The starting design is a 124-residue nanobody that sits across the strands and a neighboring helix of a Streptomyces HPF/RaiA family ribosome-associated protein. Every structure and binding effect described here is a computational prediction, not a measurement.

Target: MTSDKAQATPTVRLRSDGPVDKDTLDYARAKVDAVVSRPGLPAVTGEVRIVRAARHAEHPWLATADLRVGGHQVVVLAEEATGREVVDKLQDRLRRQTDKAAHAWDDGHRAAAPPWRGGRQSA

Starting nanobody: EVQLLESGGGEVQPGGSLRLSCAASGFTSGYIVRSWYRQAPGKQREWVSTIDLNGDTEYAESVKGRFTISRDNAKNTLYLQMSSLRAEDTAVYYCARRVFQHIGGRLEPTEKVWGQGTLVTVKP

Structure prediction before any mutation:
Amino acid sequence: MTSDKAQATPTVRLRSDGPVDKDTLDYARAKVDAVVSRPGLPAVTGEVRIVRAARHAEHPWLATADLRVGGHQVVVLAEEATGREVVDKLQDRLRRQTDKAAHAWDDGHRAAAPPWRGGRQSA
Amino acid sequence: EVQLLESGGGEVQPGGSLRLSCAASGFTSGYIVRSWYRQAPGKQREWVSTIDLNGDTEYAESVKGRFTISRDNAKNTLYLQMSSLRAEDTAVYYCARRVFQHIGGRLEPTEKVWGQGTLVTVKP
């Protein structure tokens, strides 16, 4: 199999259950990739699942993410009336959670007080 | 089995504030997502706000900037701070939660658990 840079390696799998149309799955892949391949993030792995109930529900669309972001577990849920809405909500929540995880990772890294330091002696 | 009990509802004038609480009884393991919903008389239940296990929050457009969801994990309690209340916020407010567990190597949601509701009335 051809292997490209990290963006071509599928480290976040996309799965579906129920009658989920191809357009919604394509939209989900694009939106998830836009979050997890941003520069500066720790490695992101895991699974996103898009589920559509086959029968009655006021919010028949459910999206879940079960990810590892630099070893930190991130679990996100979204429920909506349409496939586009559930993917948009999932993306928004994933962005916030991956930003928090990246921020926490950077804080741990910055505490190492590198030689270029910002004008103070670090311990 | 976990039970959810809402409190803090009551009557308030327009522009007023209330804080709702939702206490969970019983032990739960797994990944928990907690939400508030509301149902006005004669209308369908609508989503209000969600906080996930990582503390990330989301709000319905109609309540953004006025409502704040929060939690106290030590007390197993979910909160909804409501401010700048309007007549259209009159509803029975429900807390809900959904647990995610690994089943067969996949992360699977359980059915949503609902509280009994607490009435919020904003006087006209």

Residues are numbered sequentially along each chain, without an antibody scheme. The binder's Tyr31 (CDR1) and Leu53 (CDR2) rest on target Val75, and its Phe100 (CDR3) covers target Leu77. Around this hydrophobic patch, binder Asp56 and Glu58 face basic residues on the helix, while binder Arg98 pairs with target Glu79. Each mutant is made from the best design so far, called the parent.

## Val33Ile + Leu53Phe

Introducing Val33Ile + Leu53Phe increases predicted affinity. Binder Val33 only grazes target Leu77, whereas isoleucine packs against it. Phe53 keeps leucine's contact with target Val75 and also reaches Leu77. Fuller coverage of this hydrophobic strand plausibly helps, though neither mutation is tested alone. This mutant becomes the parent.

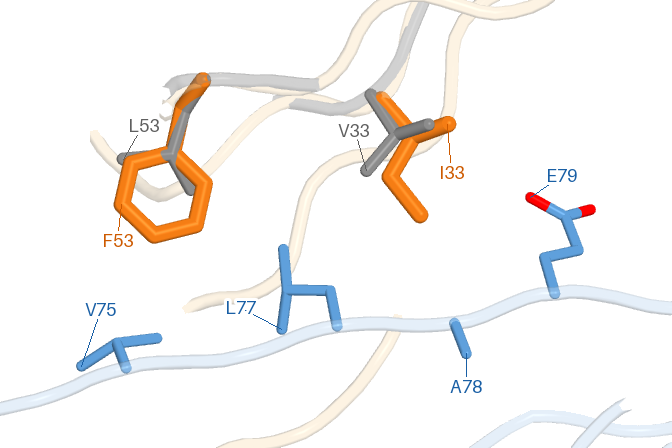
Leu53Phe and Val33Ile near target Val75 and Leu77, with the old binder laid onto the new pose, old side chains gray, new ones orange and target residues blue. In every panel, a dashed line is a polar contact in that particular model; only those that persist from model to model count as bonds in the text.

## Asn54Ser + Arg106Gly

Asn54Ser + Arg106Gly underperforms the parent in the predictions. Binder Asn54 hydrogen-bonds to the backbone of target Val75 and leans on Gln97, but the shorter serine holds neither. In CDR3, glycine gives up Arg106's salt bridge to target Glu47. Either loss could be responsible.

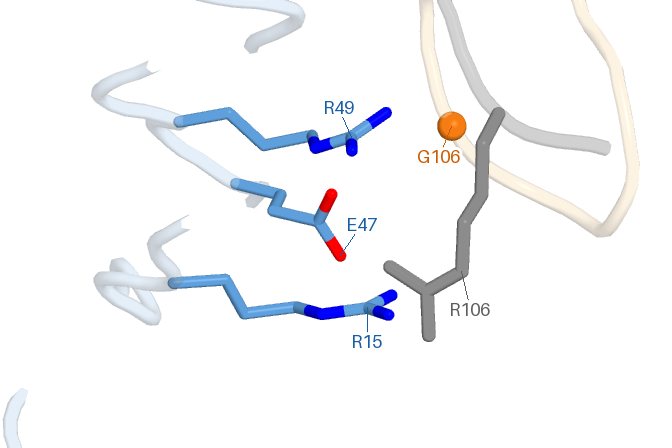
Arg106Gly with target Arg15, Glu47 and Arg49.

## Tyr31Trp + Arg98Leu

Tyr31Trp + Arg98Leu sharply reduces predicted affinity. In the parent, Tyr31 touches target Val75, while Arg98 lies against target Leu62 and pairs with Glu79. The mutant cannot be placed reliably on the target, so crowding by tryptophan and loss of the arginine's charge are only possible explanations.

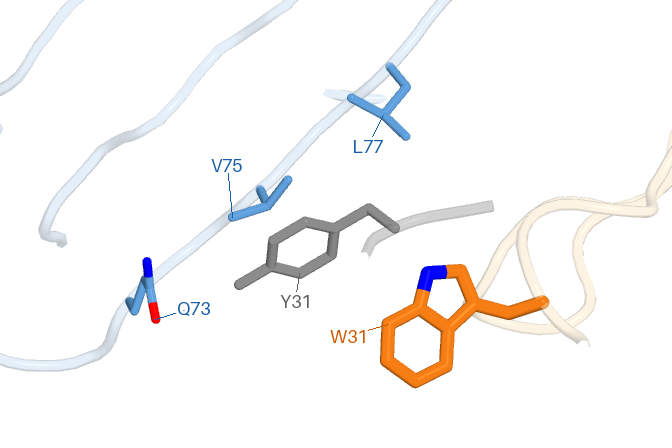
Tyr31Trp laid onto the parent's pose, with target Gln73, Val75 and Leu77.

## Glu58Asp + Arg98Pro

Introducing Glu58Asp + Arg98Pro greatly decreases computed affinity. The parent's Glu58 forms salt bridges with target Lys89 and Arg93, but the mutant has no trustworthy pose to compare. Aspartate preserves the charge, whereas proline removes one and constrains the backbone at the base of CDR3, making it the likelier culprit.

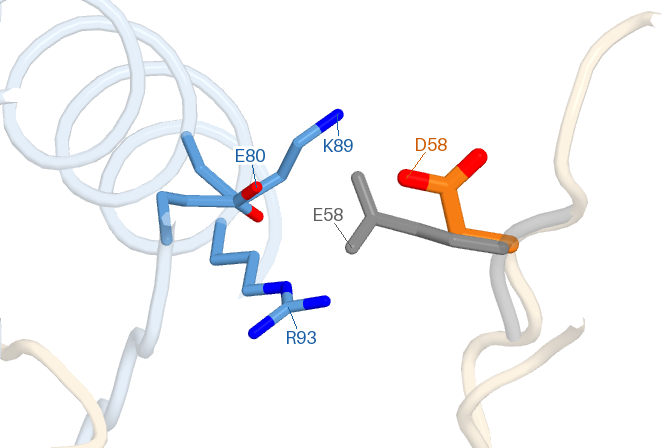
Glu58Asp laid onto the parent's pose, with target Glu80, Lys89 and Arg93.

## Leu107Glu

Leu107Glu is predicted to fall far short of the parent. Binder Leu107, in CDR3, rests on target Thr64, and with glutamate there the binding geometry becomes uncertain. A carboxylate is probably costly to bury against this strand, especially near the target's acidic Asp66.

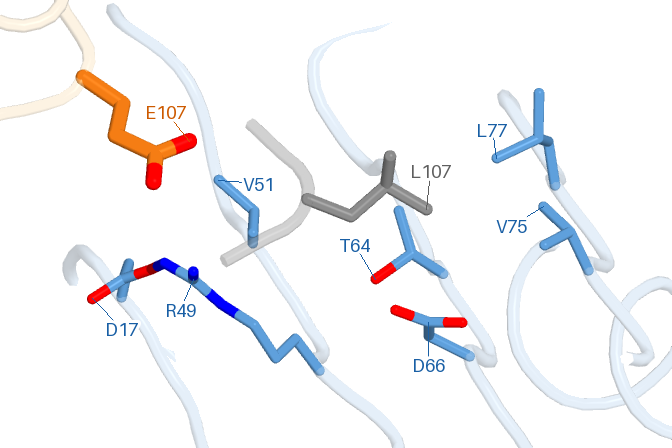
Leu107Glu laid onto the parent's pose, with target residues including Thr64, Asp66 and Val75.

## Thr57Ile

The Thr57Ile mutation enhances predicted affinity. Neither side chain at this CDR2 position makes a lasting contact with the target, and binder Tyr37 loses touch with target His59, so the contacts do not explain the gain. Ile57 is carried forward.

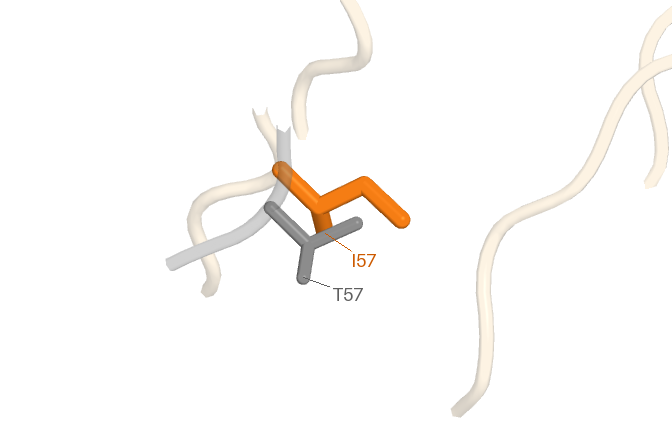
Thr57Ile, with no target residue close enough to draw.

## Arg34Met + Phe100Trp

Introducing Arg34Met + Phe100Trp leaves predicted affinity about the same. Binder position 34 has no consistent target contact either way. Trp100 keeps phenylalanine's packing on target Leu62, Thr64 and Leu77 and adds a hydrogen bond to Glu79. However, the pose shifts, and binder Leu107 and Glu108 lose their links to target Arg49. The gains and losses may cancel, and the parent stays.

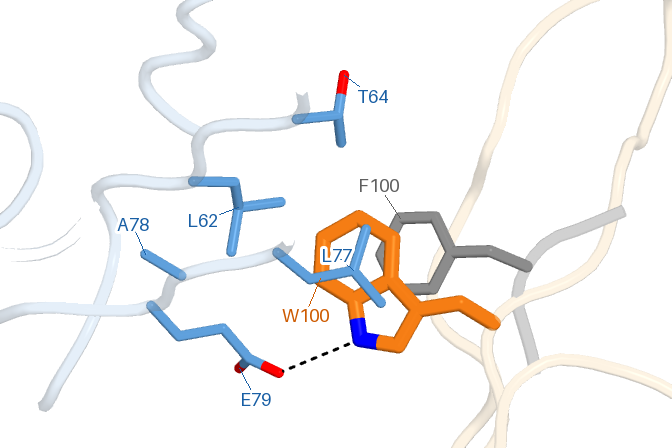
Phe100Trp with target Leu62, Thr64, Leu77 and Glu79.

## Ile33Val + Asp56Glu

Ile33Val + Asp56Glu far outperforms the parent in the predictions. Binder position 33 returns to valine and again only brushes target Leu77. Glu56, like aspartate, lies against target Arg93 and pairs with Arg96. The pose shifts, and the longer acid may reach the helix more comfortably, but the contacts do not account for so large a gain or say which mutation earns it. Both enter the parent.

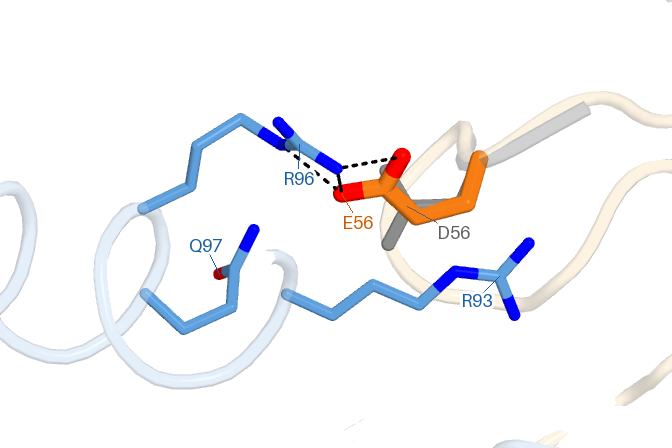
Asp56Glu with target Arg93, Arg96 and Gln97.

## Arg98Asn + His102Lys

Arg98Asn + His102Lys reduces modelled affinity. Asparagine drops the salt bridge from binder Arg98 to target Glu79. Lysine gains one with target Asp66, but gives up histidine's hydrogen bond and packing there. The new charge pair apparently does not repay what is lost.

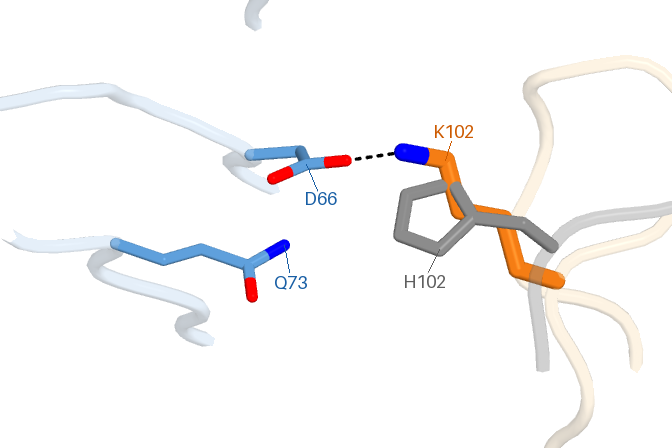
His102Lys with target Asp66 and Gln73.

## Glu58Asp + Phe100Trp

Introducing Glu58Asp + Phe100Trp increases predicted affinity. The shorter Asp58 keeps the salt bridges to target Lys89 and Arg93 and no longer sits close to the like-charged Glu80. Trp100 adds target Thr64 to the Leu62 and Leu77 that phenylalanine covers in this parent. Less repulsion and broader packing could both contribute, even as binder Arg98 loses its salt bridge.

This mutant becomes the parent. Each mutation appeared earlier, with another partner and parent, without a gain, so a pair's result is no verdict on its members.

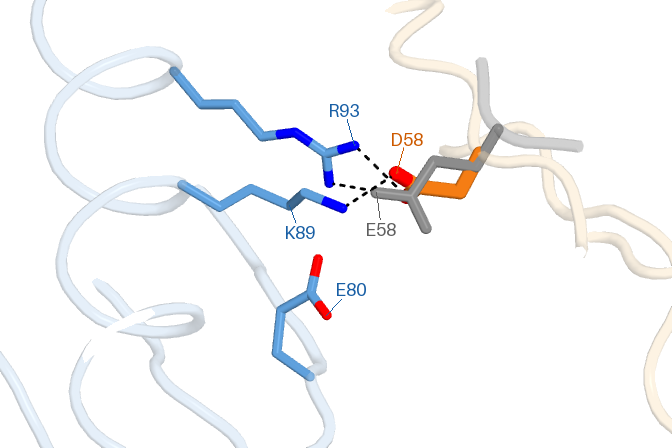
Glu58Asp with target Glu80, Lys89 and Arg93.

## Asn54Tyr

Asn54Tyr ranks far below the parent in predicted binding. Tyrosine retains the hydrogen bond to the target's Val75 backbone and the contact with Gln97, but the binder moves and its Glu56 lets go of target Arg93. The ring may be too bulky to fit between strand and helix without disturbing neighboring contacts.

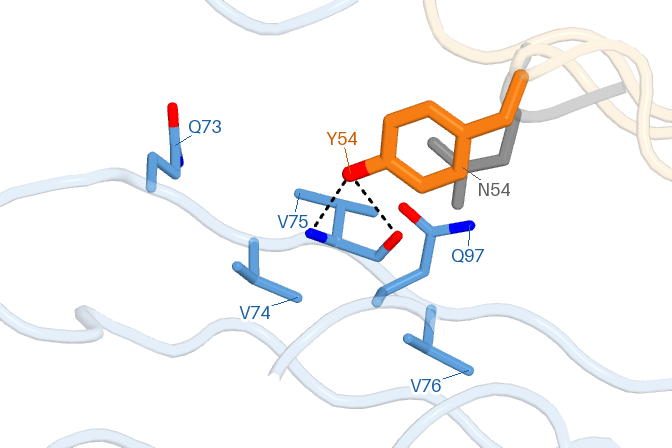
Asn54Tyr with target Gln73 through Val76, and Gln97.

## Arg106Gln + Leu107Phe

Arg106Gln + Leu107Phe strongly reduces computed affinity. Phe107 packs on target Thr64, Val75 and Leu77, where leucine makes little contact, but Gln106 loses the arginine's salt bridge, now to target Asp17. The pose shifts and binder Trp100 leaves target Thr64. The lost charge or competition between the two rings could outweigh the added packing.

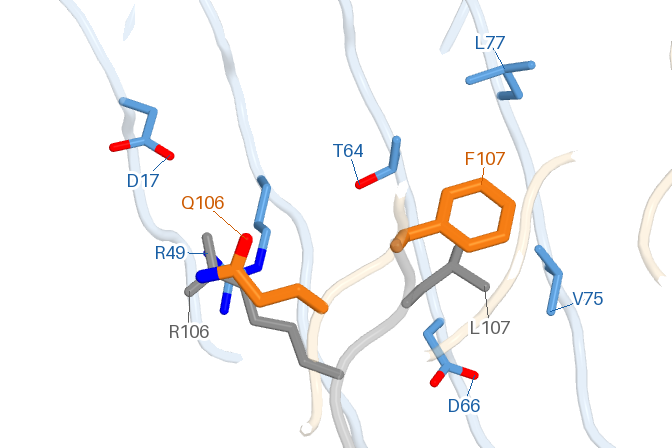
Leu107Phe and Arg106Gln with target residues including Asp17, Arg49, Thr64 and Leu77.

## Lys112Glu

Introducing Lys112Glu leaves predicted affinity essentially unchanged. Binder Lys112 pairs with target Glu79 in the starting design, but in this background neither lysine nor glutamate steadily engages the target. That probably explains why reversing the charge matters so little. The parent keeps its lysine.

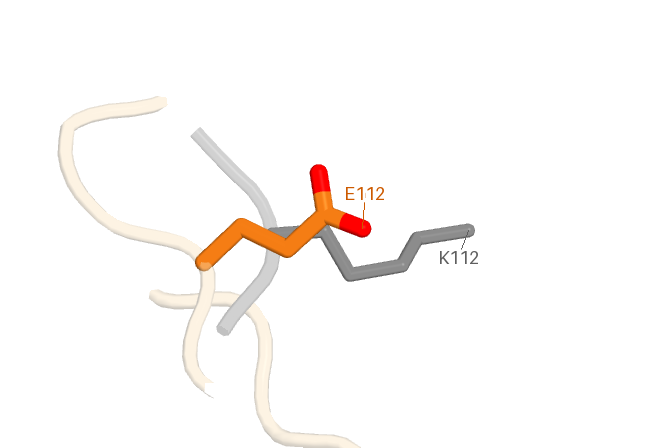
Lys112Glu, with no target residue near enough to show.

## Phe53Met + Asn54Asp

Phe53Met + Asn54Asp is predicted to trail the parent by a wide margin. Methionine loses the ring's packing on target Val75 and Leu77. Aspartate hydrogen-bonds to target Gln97 but no longer to the Val75 backbone, perhaps because it lacks asparagine's amide donor. Both mutations thus remove CDR2 contacts with the strand, and the pose shifts.

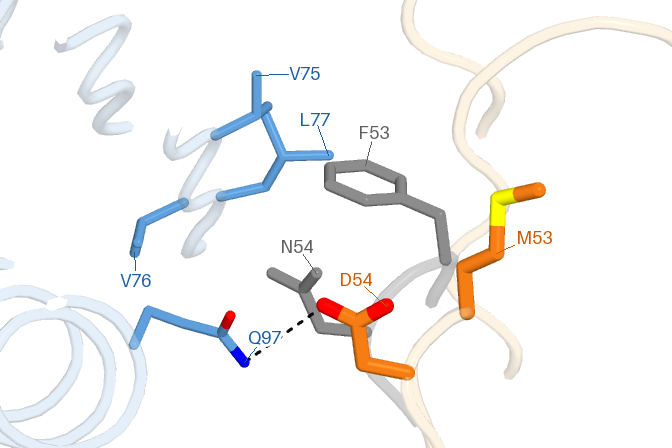
Asn54Asp and Phe53Met with target Val75, Val76, Leu77 and Gln97.

## Phe53Ser + Trp100Ile

Phe53Ser + Trp100Ile greatly reduces predicted affinity. Serine gives up phenylalanine's hold on target Val75 and Leu77. Isoleucine still touches target Leu77 but misses Leu62 and Thr64. Shrinking both aromatics likely leaves too much of the hydrophobic patch uncovered.

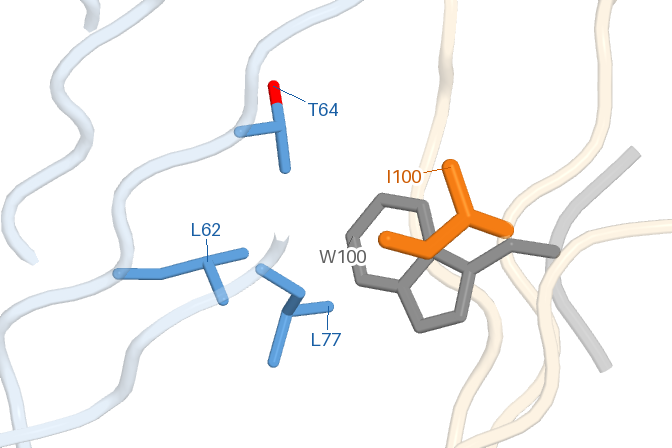
Trp100Ile with target Leu62, Thr64 and Leu77.

## What this target wants

The best design is the Glu58Asp + Phe100Trp mutant, which differs from the start by Leu53Phe + Asp56Glu + Thr57Ile + Glu58Asp + Phe100Trp. Its predicted binding is far better than the start's, and its interface is modelled with confidence.

Final nanobody: EVQLLESGGGEVQPGGSLRLSCAASGFTSGYIVRSWYRQAPGKQREWVSTIDFNGEIDYAESVKGRFTISRDNAKNTLYLQMSSLRAEDTAVYYCARRVWQHIGGRLEPTEKVWGQGTLVTVKP

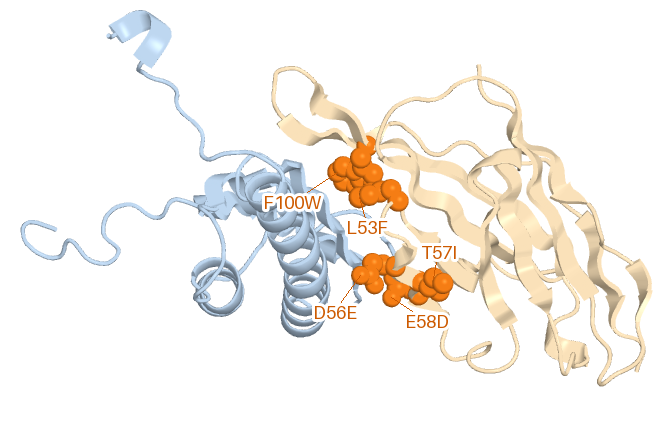
The final complex, with the target pale blue, the binder pale orange and side chains that differ from the start as orange spheres.

The predictions favor aromatic cover for the target's strands, with binder Tyr31, Phe53 and Trp100 spread over target Leu62, Thr64, Val75 and Leu77. They favor acids facing the helix, where binder Glu56 and Asp58 meet target Lys89, Arg93 and Arg96. Polar contacts complete the site: binder Asn54 bonds to the target's Val75 backbone, His102 to its Asp66, and Arg106 to its Asp17. Binder Ile57 is also favored, without an evident contact.

In the binder, the predictions argue most directly against an acid at 107 or a bulky ring at 54. On the weaker evidence of paired mutations, they also discourage removing the aromatics at 53 and 100 or replacing Arg98 or Arg106.